The target is a calmodulin-dependent protein kinase from Gigaspora margarita, or possibly one domain of it.

Target sequence: MSNEDTNDSNEIFWLGYCYEYGIDVDKNENRAFTYYQKSADMNNSNGMYQVGHCHYLGIGVEMDKYQAFIHYKKSAELGNSMGIFKTAMCYGYGVGMKENYCEFEYWIEE

Starting binder sequence: MSLIARIVRKLKKLFARIKKDPEDMPHKEVFKEMEKDLEKLKEKAEKEGLSDEEVKELLKELMEYYDKKLEEAQKAGAKELYKAMKKLKKAKK

The predicted pose of the binder on its target:
């Protein structure tokens, strides 16, 4: 049986992490974003969260708070607790969209 | 139950989940601090009879403050997190 996609996608996620913070490699934010996106495309919720984080802060990609929200929400839909927290904050702050306190309360219950 | 009491209760449950996740280790102390400030906000709102609108404004300010603190903590703890997770992978071999 092949390995779970999550196991392979976790190694790709950590490679992105190493490039973001310059761990064992020269720091490279463009590569970090590319590896996080690949991990996210493999349905890794940590990868999805970090793609959102990159969009939120402009790491390896132009800052785009709507794209940050989209990827945080994808991560949240897979049950990632930080993704859930950030999705809720987007609704409560109106980050990338109009404030929606009903959705804020909904997502903090998840 | 008041708006603030509902929100604080729900956030404490979510924070408990985050604080238990080894991959969120750098954030743990920040979530502890945020929880304390949320409790203080709840006490203030209940004692002073703050409106829902006042509660929402204060929550927004507190959340914005802690958003910055979470980012600072992630940057500060990134290398240690990586080492810890790599060590856990070797132990599972």
């Amino acid at each position: 049986m092949s390995n779970e996609d999550t196991n392979d996608s976790n190694e790709i996620f950590w490679l992105g992490y190493c490039y973001e913070y310059g761990i064992d490699v020269d720091k490279n934010e463009n590569r970090a974003f590319t590896y996080y996106q690949k991990s996210a495309d493999m349905n890794n919720s940590n990868g999805m969260y970090q793609v959102g984080h990159c969009h939120y802060l402009g790491i390896g990609v132009e800052m785009d708070k709507y794209q940050a929200f989209i990827h945080y929400k994808k991560s949240a839909e897979l049950g990632n607790s930080m993704g859930i927290f950030k999705t809720a904050m987007c609704y409560g702050y109106g980050v990338g969209m109009k404030e929606n306190y009903c959705e804020f309360e909904y997502w903090i219950e998840e | 139950m008041s708006l603030i009491a509902r929100i604080v209760r729900k956030l404490k449950k979510l924070f408990a989940r985050i604080k238990k996740d080894p991959e969120d280790m750098p954030h743990k102390e920040v979530f502890k601090e945020m929880e304390k400030d949320l409790e203080k906000l709840k006490e203030k709102a209940e004692k002073e009879g703050l409106s829902d609108e006042e509660v929402k404004e204060l929550l927004k300010e507190l959340m914005e403050y802690y958003d910055k603190k979470l980012e600072e903590a992630q940057k500060a703890g990134a290398k240690e997190l990586y080492k810890a997770m790599k060590k856990l992978k070797k132990a599972k071999k």

All structures and outcomes here reflect a computational prediction of the interface, and none is a laboratory measurement.

## Trial 1

Mutating binder lysine 60 to leucine produces looser predicted binding than the parent sequence, the best design so far. Lys60, in the third helix, lies against target Tyr93 and forms a salt bridge with target Glu99. Leucine keeps the tyrosine contact and adds target Gly92, but cannot pair with an acid, which may explain the decline. Binder Glu71 also loses its hydrogen bond to target His53.

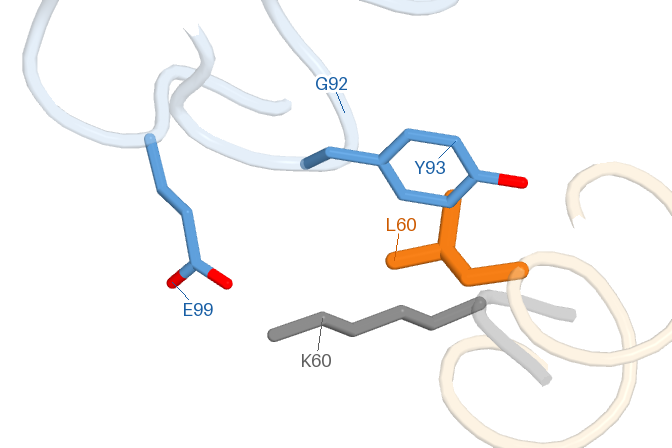
Lysine 60 to leucine beside Gly92, Tyr93 and Glu99, with the old side chain gray, the new one orange and target residues blue. The close-ups each come from a single predicted structure, whose polar contacts are dashed; some don't hold up in repeat predictions, and the text doesn't count them.

## Trial 2

Changing binder glutamate 23 to alanine together with methionine 63 to phenylalanine is likely neutral for binding. In the loop after the first helix, Ala23 gives up a hydrogen bond to target Asn46. In the third helix, Phe63 reproduces methionine's contacts with target Met89 and Tyr93, suggesting that either large hydrophobic residue suits this surface.

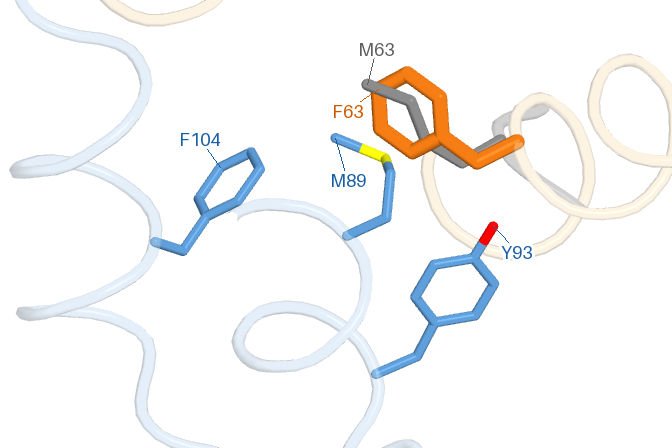
Methionine 63 to phenylalanine, with target Met89, Tyr93 and Phe104.

## Trial 3

Mutating binder glutamine 74 to glutamate essentially leaves predicted binding as it was. Both of these third-helix side chains hydrogen bond to target Tyr17, and glutamate also rests against that ring and target Tyr21. Binder Ala78 and Tyr82 lose interactions with the same Tyr17, so gains and losses may cancel.

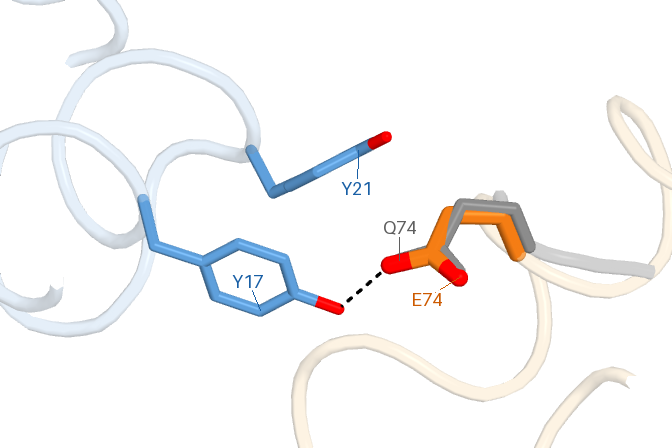
Glutamine 74 to glutamate, with target Tyr17 and Tyr21.

## Trial 4

Once binder glutamate 23 is changed to alanine alone, the predicted interaction is preserved. The hydrogen bond to target Asn46 again disappears, and no steady contact replaces it. Such a bond may be worth little because water can satisfy both partners.

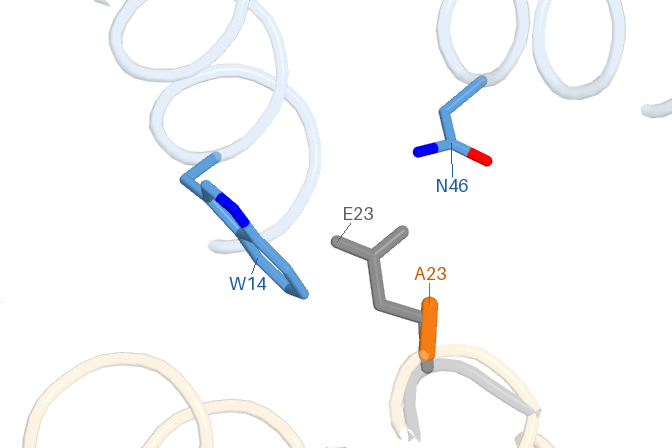
Glutamate 23 to alanine, with target Trp14 and Asn46.

## Trial 5

Binder lysine 79 to glutamine produces predicted binding equivalent to that of the parent sequence. Lys79, in the third helix, leans on target Ile23, which the shorter glutamine only grazes. Binder Lys75 gains contact with target Tyr21, while binder Met63 and Glu64 lose backbone hydrogen bonds to target Tyr93. None of these interactions appears decisive.

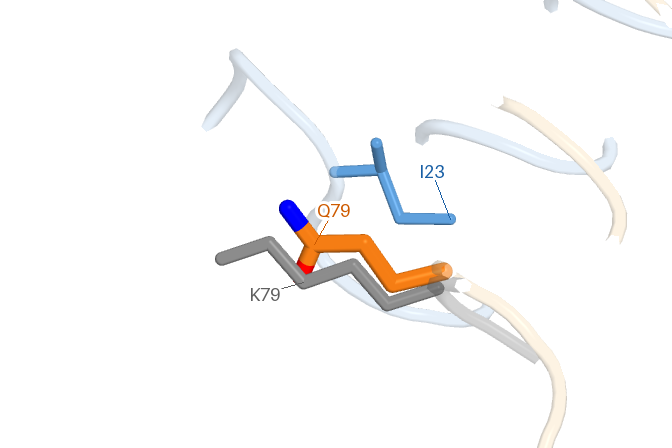
Lysine 79 to glutamine, with target Ile23.

## Trial 6

Binder methionine 85 to valine is likely neutral for binding. Late in the third helix, the smaller valine still reaches target Trp14, so a modest hydrophobic group seems sufficient. Elsewhere, binder Lys13 gains a salt bridge with target Glu110, while binder Arg17 and Glu71 lose hydrogen bonds.

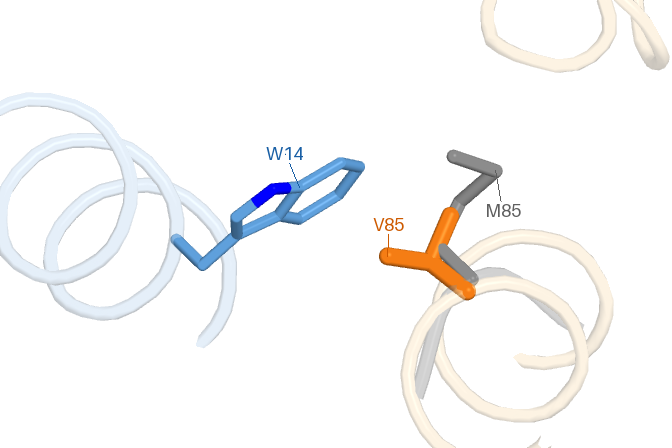
Methionine 85 to valine, with target Trp14.

## Trial 7

The predicted effect of binder aspartate 24 to asparagine is to boost binding. This loop residue only brushes target Met82 before the mutation, and target Ser81 and Met82 afterward. Binder Ile18 gains contact with target Phe85, while binder Arg17 loses its hydrogen bond to Ser81. Removing a charge beside a hydrophobic patch may help, although such light contacts do not settle the cause. Asn24 is carried forward in the new parent sequence.

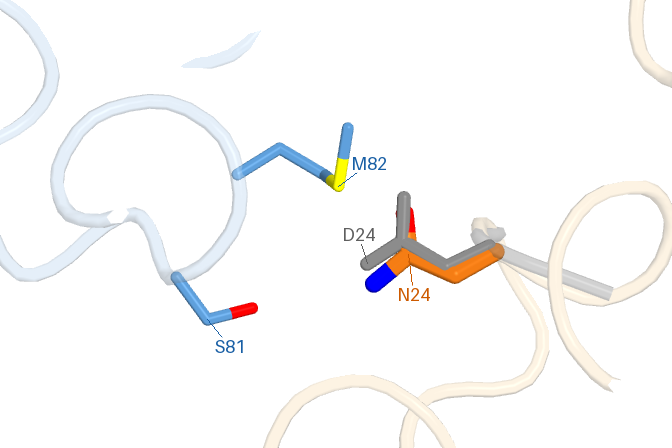
Aspartate 24 to asparagine, with target Ser81 and Met82.

## Trial 8

With binder isoleucine 7 changed to valine, the modelled interaction is preserved. Ile7, in the first helix, sits against target Tyr101, Phe104 and Ile108. Valine, one carbon smaller but similarly branched, loses only Tyr101, and the remaining hydrophobic contact seems adequate.

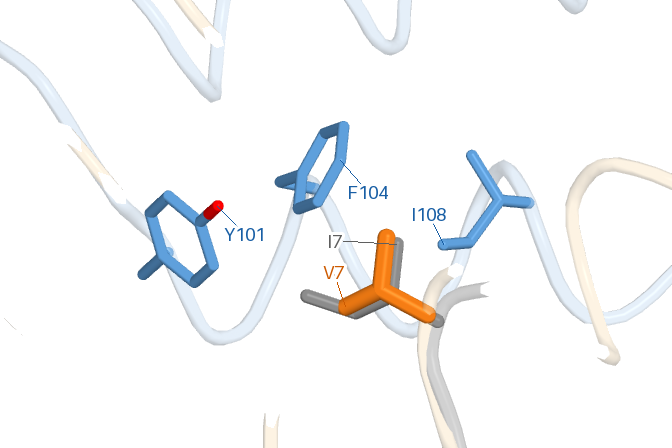
Isoleucine 7 to valine, with target Tyr101, Phe104 and Ile108.

## Trial 9

Binder methionine 63 to phenylalanine, now on its own, produces predicted binding equivalent to that of the parent sequence. Both side chains meet target Phe85, Met89 and Tyr93. The ring finds no new partner, consistent with a site that accepts aromatic bulk without rewarding it.

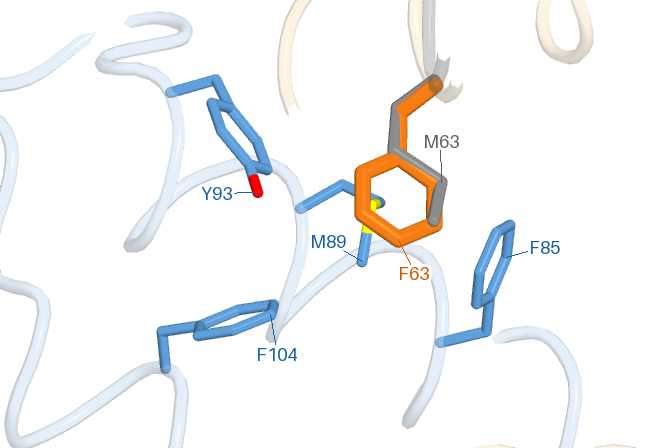
Methionine 63 to phenylalanine, with target Phe85, Met89, Tyr93 and Phe104.

## Trial 10

Combining binder isoleucine 7 to methionine with aspartate 67 to serine is likely detrimental to binding. Met7 trades target Ile108 for Glu105, a poorer partner for a nonpolar side chain. In the third helix, Ser67 loses aspartate's hydrogen bond to target Tyr56 and salt bridge with target Lys86. Binder Met34 also leaves target Phe85. The lost charge pair is a plausible cause, but neither mutation is tested alone.

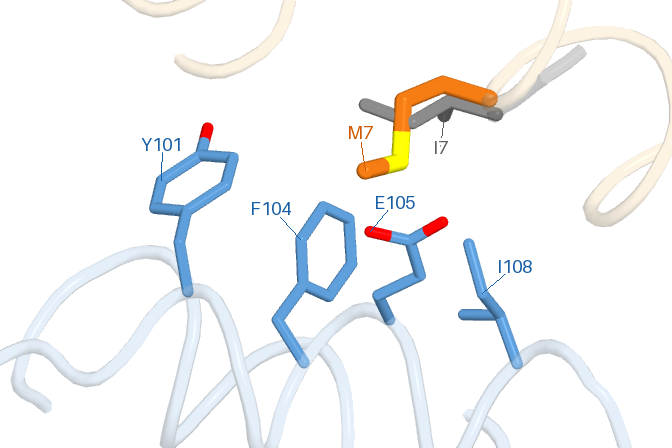
Isoleucine 7 to methionine, with target Tyr101, Phe104, Glu105 and Ile108.

## Trial 11

Changing binder arginine 17 to lysine essentially leaves expected binding unchanged. From the first helix, Arg17 hydrogen bonds to the backbone of target Gly79 and Glu110 and touches target Ser81. Lysine keeps the positive charge and only the Glu110 bond, suggesting that arginine's wider network is dispensable.

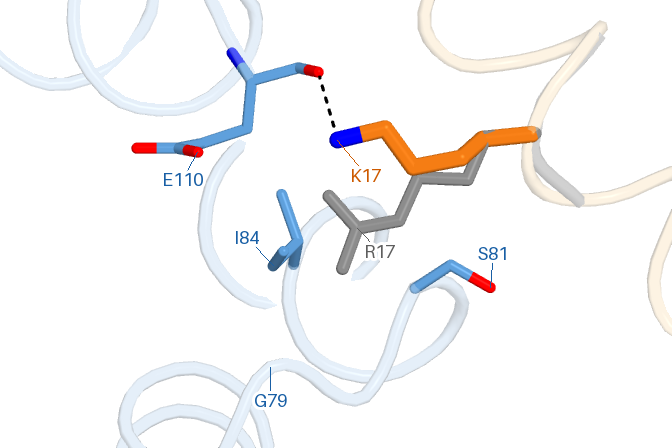
Arginine 17 to lysine, with target Gly79, Ser81, Ile84 and Glu110.

## Trial 12

After binder leucine 81 is mutated to threonine, the predicted interaction holds steady. Leu81, in the third helix, rests on target Trp14 and Tyr17, which the smaller, more polar threonine scarcely reaches. Neighboring binder Tyr82 meets the same rings and may provide enough cover.

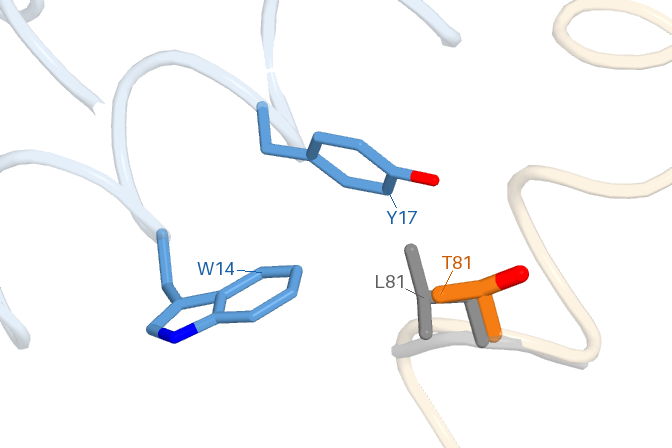
Leucine 81 to threonine, with target Trp14 and Tyr17.

## Trial 13

Binder glutamate 23 to arginine, combined with alanine 78 to glutamate, produces far looser predicted binding than the parent sequence. Arg23 touches target Asn46 without the former hydrogen bond. In the third helix, Glu78 retains a backbone hydrogen bond to target Tyr17 and contact with target Tyr21, but loses alanine's fit against Tyr17. Binder Gln74 also loses its bond to Tyr17. A larger, charged residue may disrupt this aromatic site. However, the earlier tolerance of Ala23 does not rule out harm from Arg23.

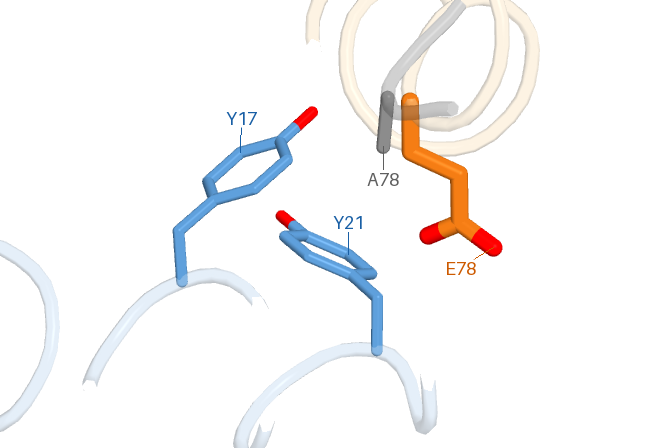
Alanine 78 to glutamate, with target Tyr17 and Tyr21.

## Trial 14

Binder glutamine 74 to arginine is likely neutral for binding. Arginine exchanges the hydrogen bond to target Tyr17 for a salt bridge with target Glu20 and hydrogen bonds to target Tyr21, Gln50 and His53. The richer network brings no evident gain, perhaps because ordering and desolvating a long, charged side chain is costly.

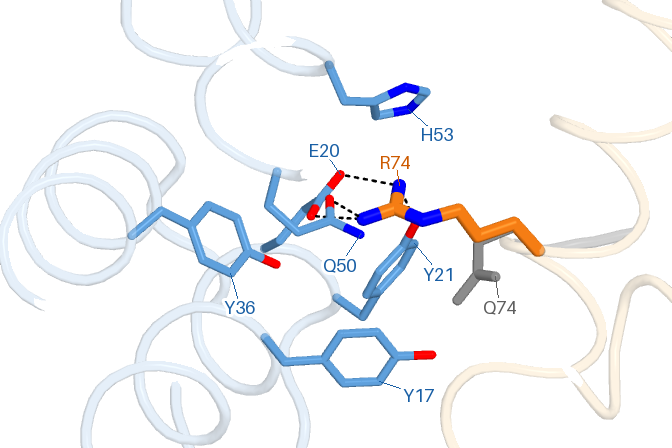
Glutamine 74 to arginine, with target Tyr17, Glu20, Tyr21, Gln50 and His53.

## Trial 15

Mutating binder histidine 27 to arginine leaves predicted binding much as it was. Both residues lie against target Met82 from the second helix, and arginine's aliphatic stem plausibly substitutes for the ring. Binder Glu71 again loses its hydrogen bond to target His53, without apparent cost.

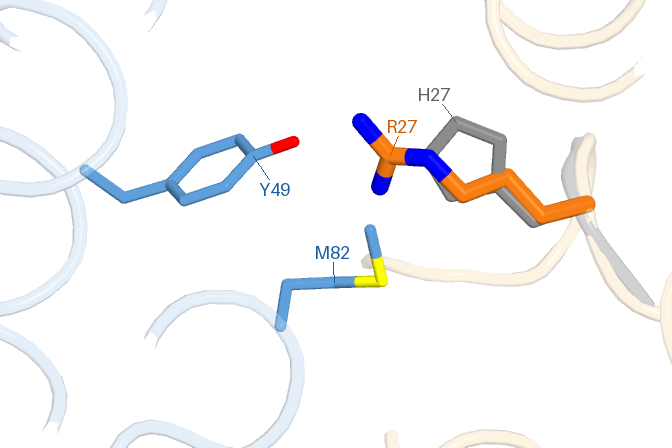
Histidine 27 to arginine, with target Tyr49 and Met82.

## Trial 16

Once binder isoleucine 18 is changed to phenylalanine, the predicted interaction is undermined. Ile18, in the first helix, fits against target Ser81, Met82 and Phe85, whereas the ring swaps Met82 for target Ile84. Binder Leu14 loses Phe85 while gaining target Ile108, and binder Phe31 loses both Met82 and Phe85. The added bulk seems to displace its neighbors from a closely fitted hydrophobic cluster.

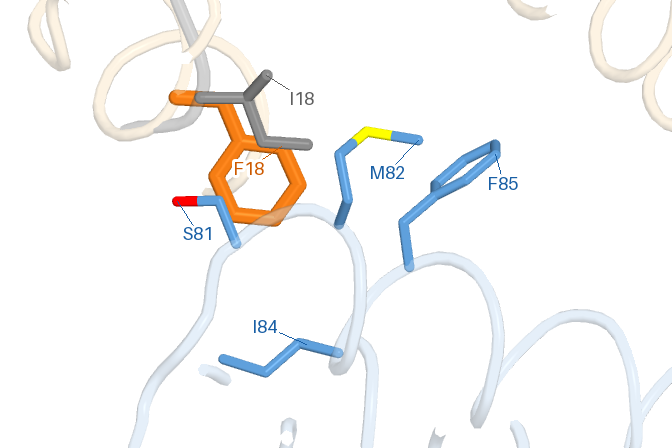
Isoleucine 18 to phenylalanine, with target Ser81, Met82, Ile84 and Phe85.

## Trial 17

Pairing binder phenylalanine 31 to isoleucine with tyrosine 82 to lysine produces looser predicted binding than the parent sequence. In the second helix, Ile31 no longer reaches target Met82 or Phe85. Lys82 keeps target Trp14, Cys18 and Ile23 but loses Tyr17, and brings a charge to a largely nonpolar surface. The loss of either aromatic ring, or both, could be responsible.

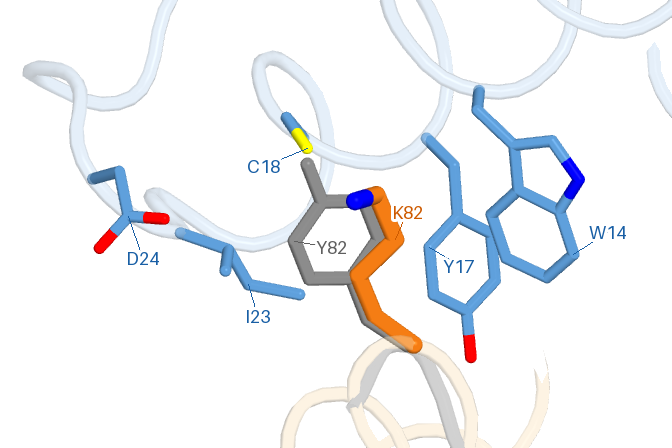
Tyrosine 82 to lysine, with target Trp14, Tyr17, Cys18, Ile23 and Asp24.

## Trial 18

Binder histidine 27 to lysine, together with glutamate 71 to isoleucine, is likely beneficial for binding. Lys27 maintains the contact with target Met82. In the third helix, Ile71 gives up the hydrogen bond to target His53 but stays against target Leu57, and binder Asp67 gains packing against target Tyr56. Isoleucine is a more natural partner for leucine than a charged residue is, though neither mutation is isolated. Both are carried forward.

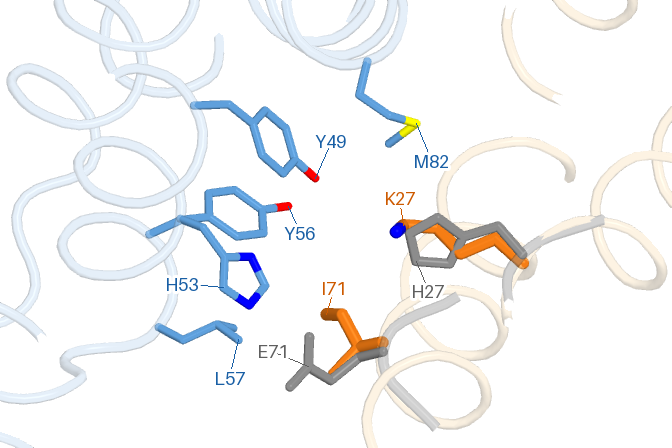
Glutamate 71 to isoleucine and histidine 27 to lysine, with target Tyr49, His53, Tyr56, Leu57 and Met82.

## What the predictions favor

The best design carries Asn24, Lys27 and Ile71, and is predicted to bind better than the starting sequence, with a confidently modelled interface.

Final binder sequence: MSLIARIVRKLKKLFARIKKDPENMPKKEVFKEMEKDLEKLKEKAEKEGLSDEEVKELLKELMEYYDKKLIEAQKAGAKELYKAMKKLKKAKK

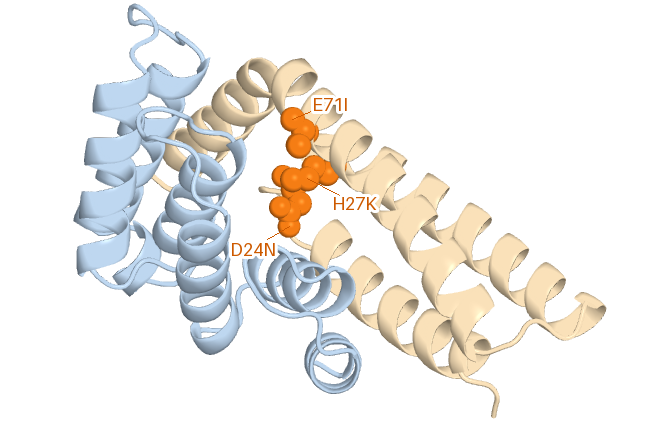
The final complex, with the target pale blue, the binder pale orange and the side chains that differ from the start as orange spheres.

The predictions favor closely fitted hydrophobic residues around target Met82 and Phe85, supplied by binder Leu14, Phe15, Ile18, Phe31, Met34 and Met63. Position 18 prefers isoleucine to phenylalanine, while position 63 accepts methionine or phenylalanine. At one flank, isoleucine or valine at binder position 7 covers target Phe104 and Ile108. At the other, the small Ala78 and aromatic Tyr82 of the binder meet the target surface formed by Trp14, Tyr17 and Tyr21.

Among polar binder residues, the predictions favor neutral Asn24 over aspartate and Lys60 over leucine, and support keeping Asp67 opposite target Lys86. Lys27 and Ile71 are favored as a pair. Extra hydrogen bonds at position 74 bring no predicted gain, and positions 79, 81 and 85 tolerate smaller residues. Beyond added bulk at position 18, the changes to avoid are a charge at 78, removal of the acid at 67 and loss of the rings at 31 and 82, although the evidence for each of these comes only from paired mutations.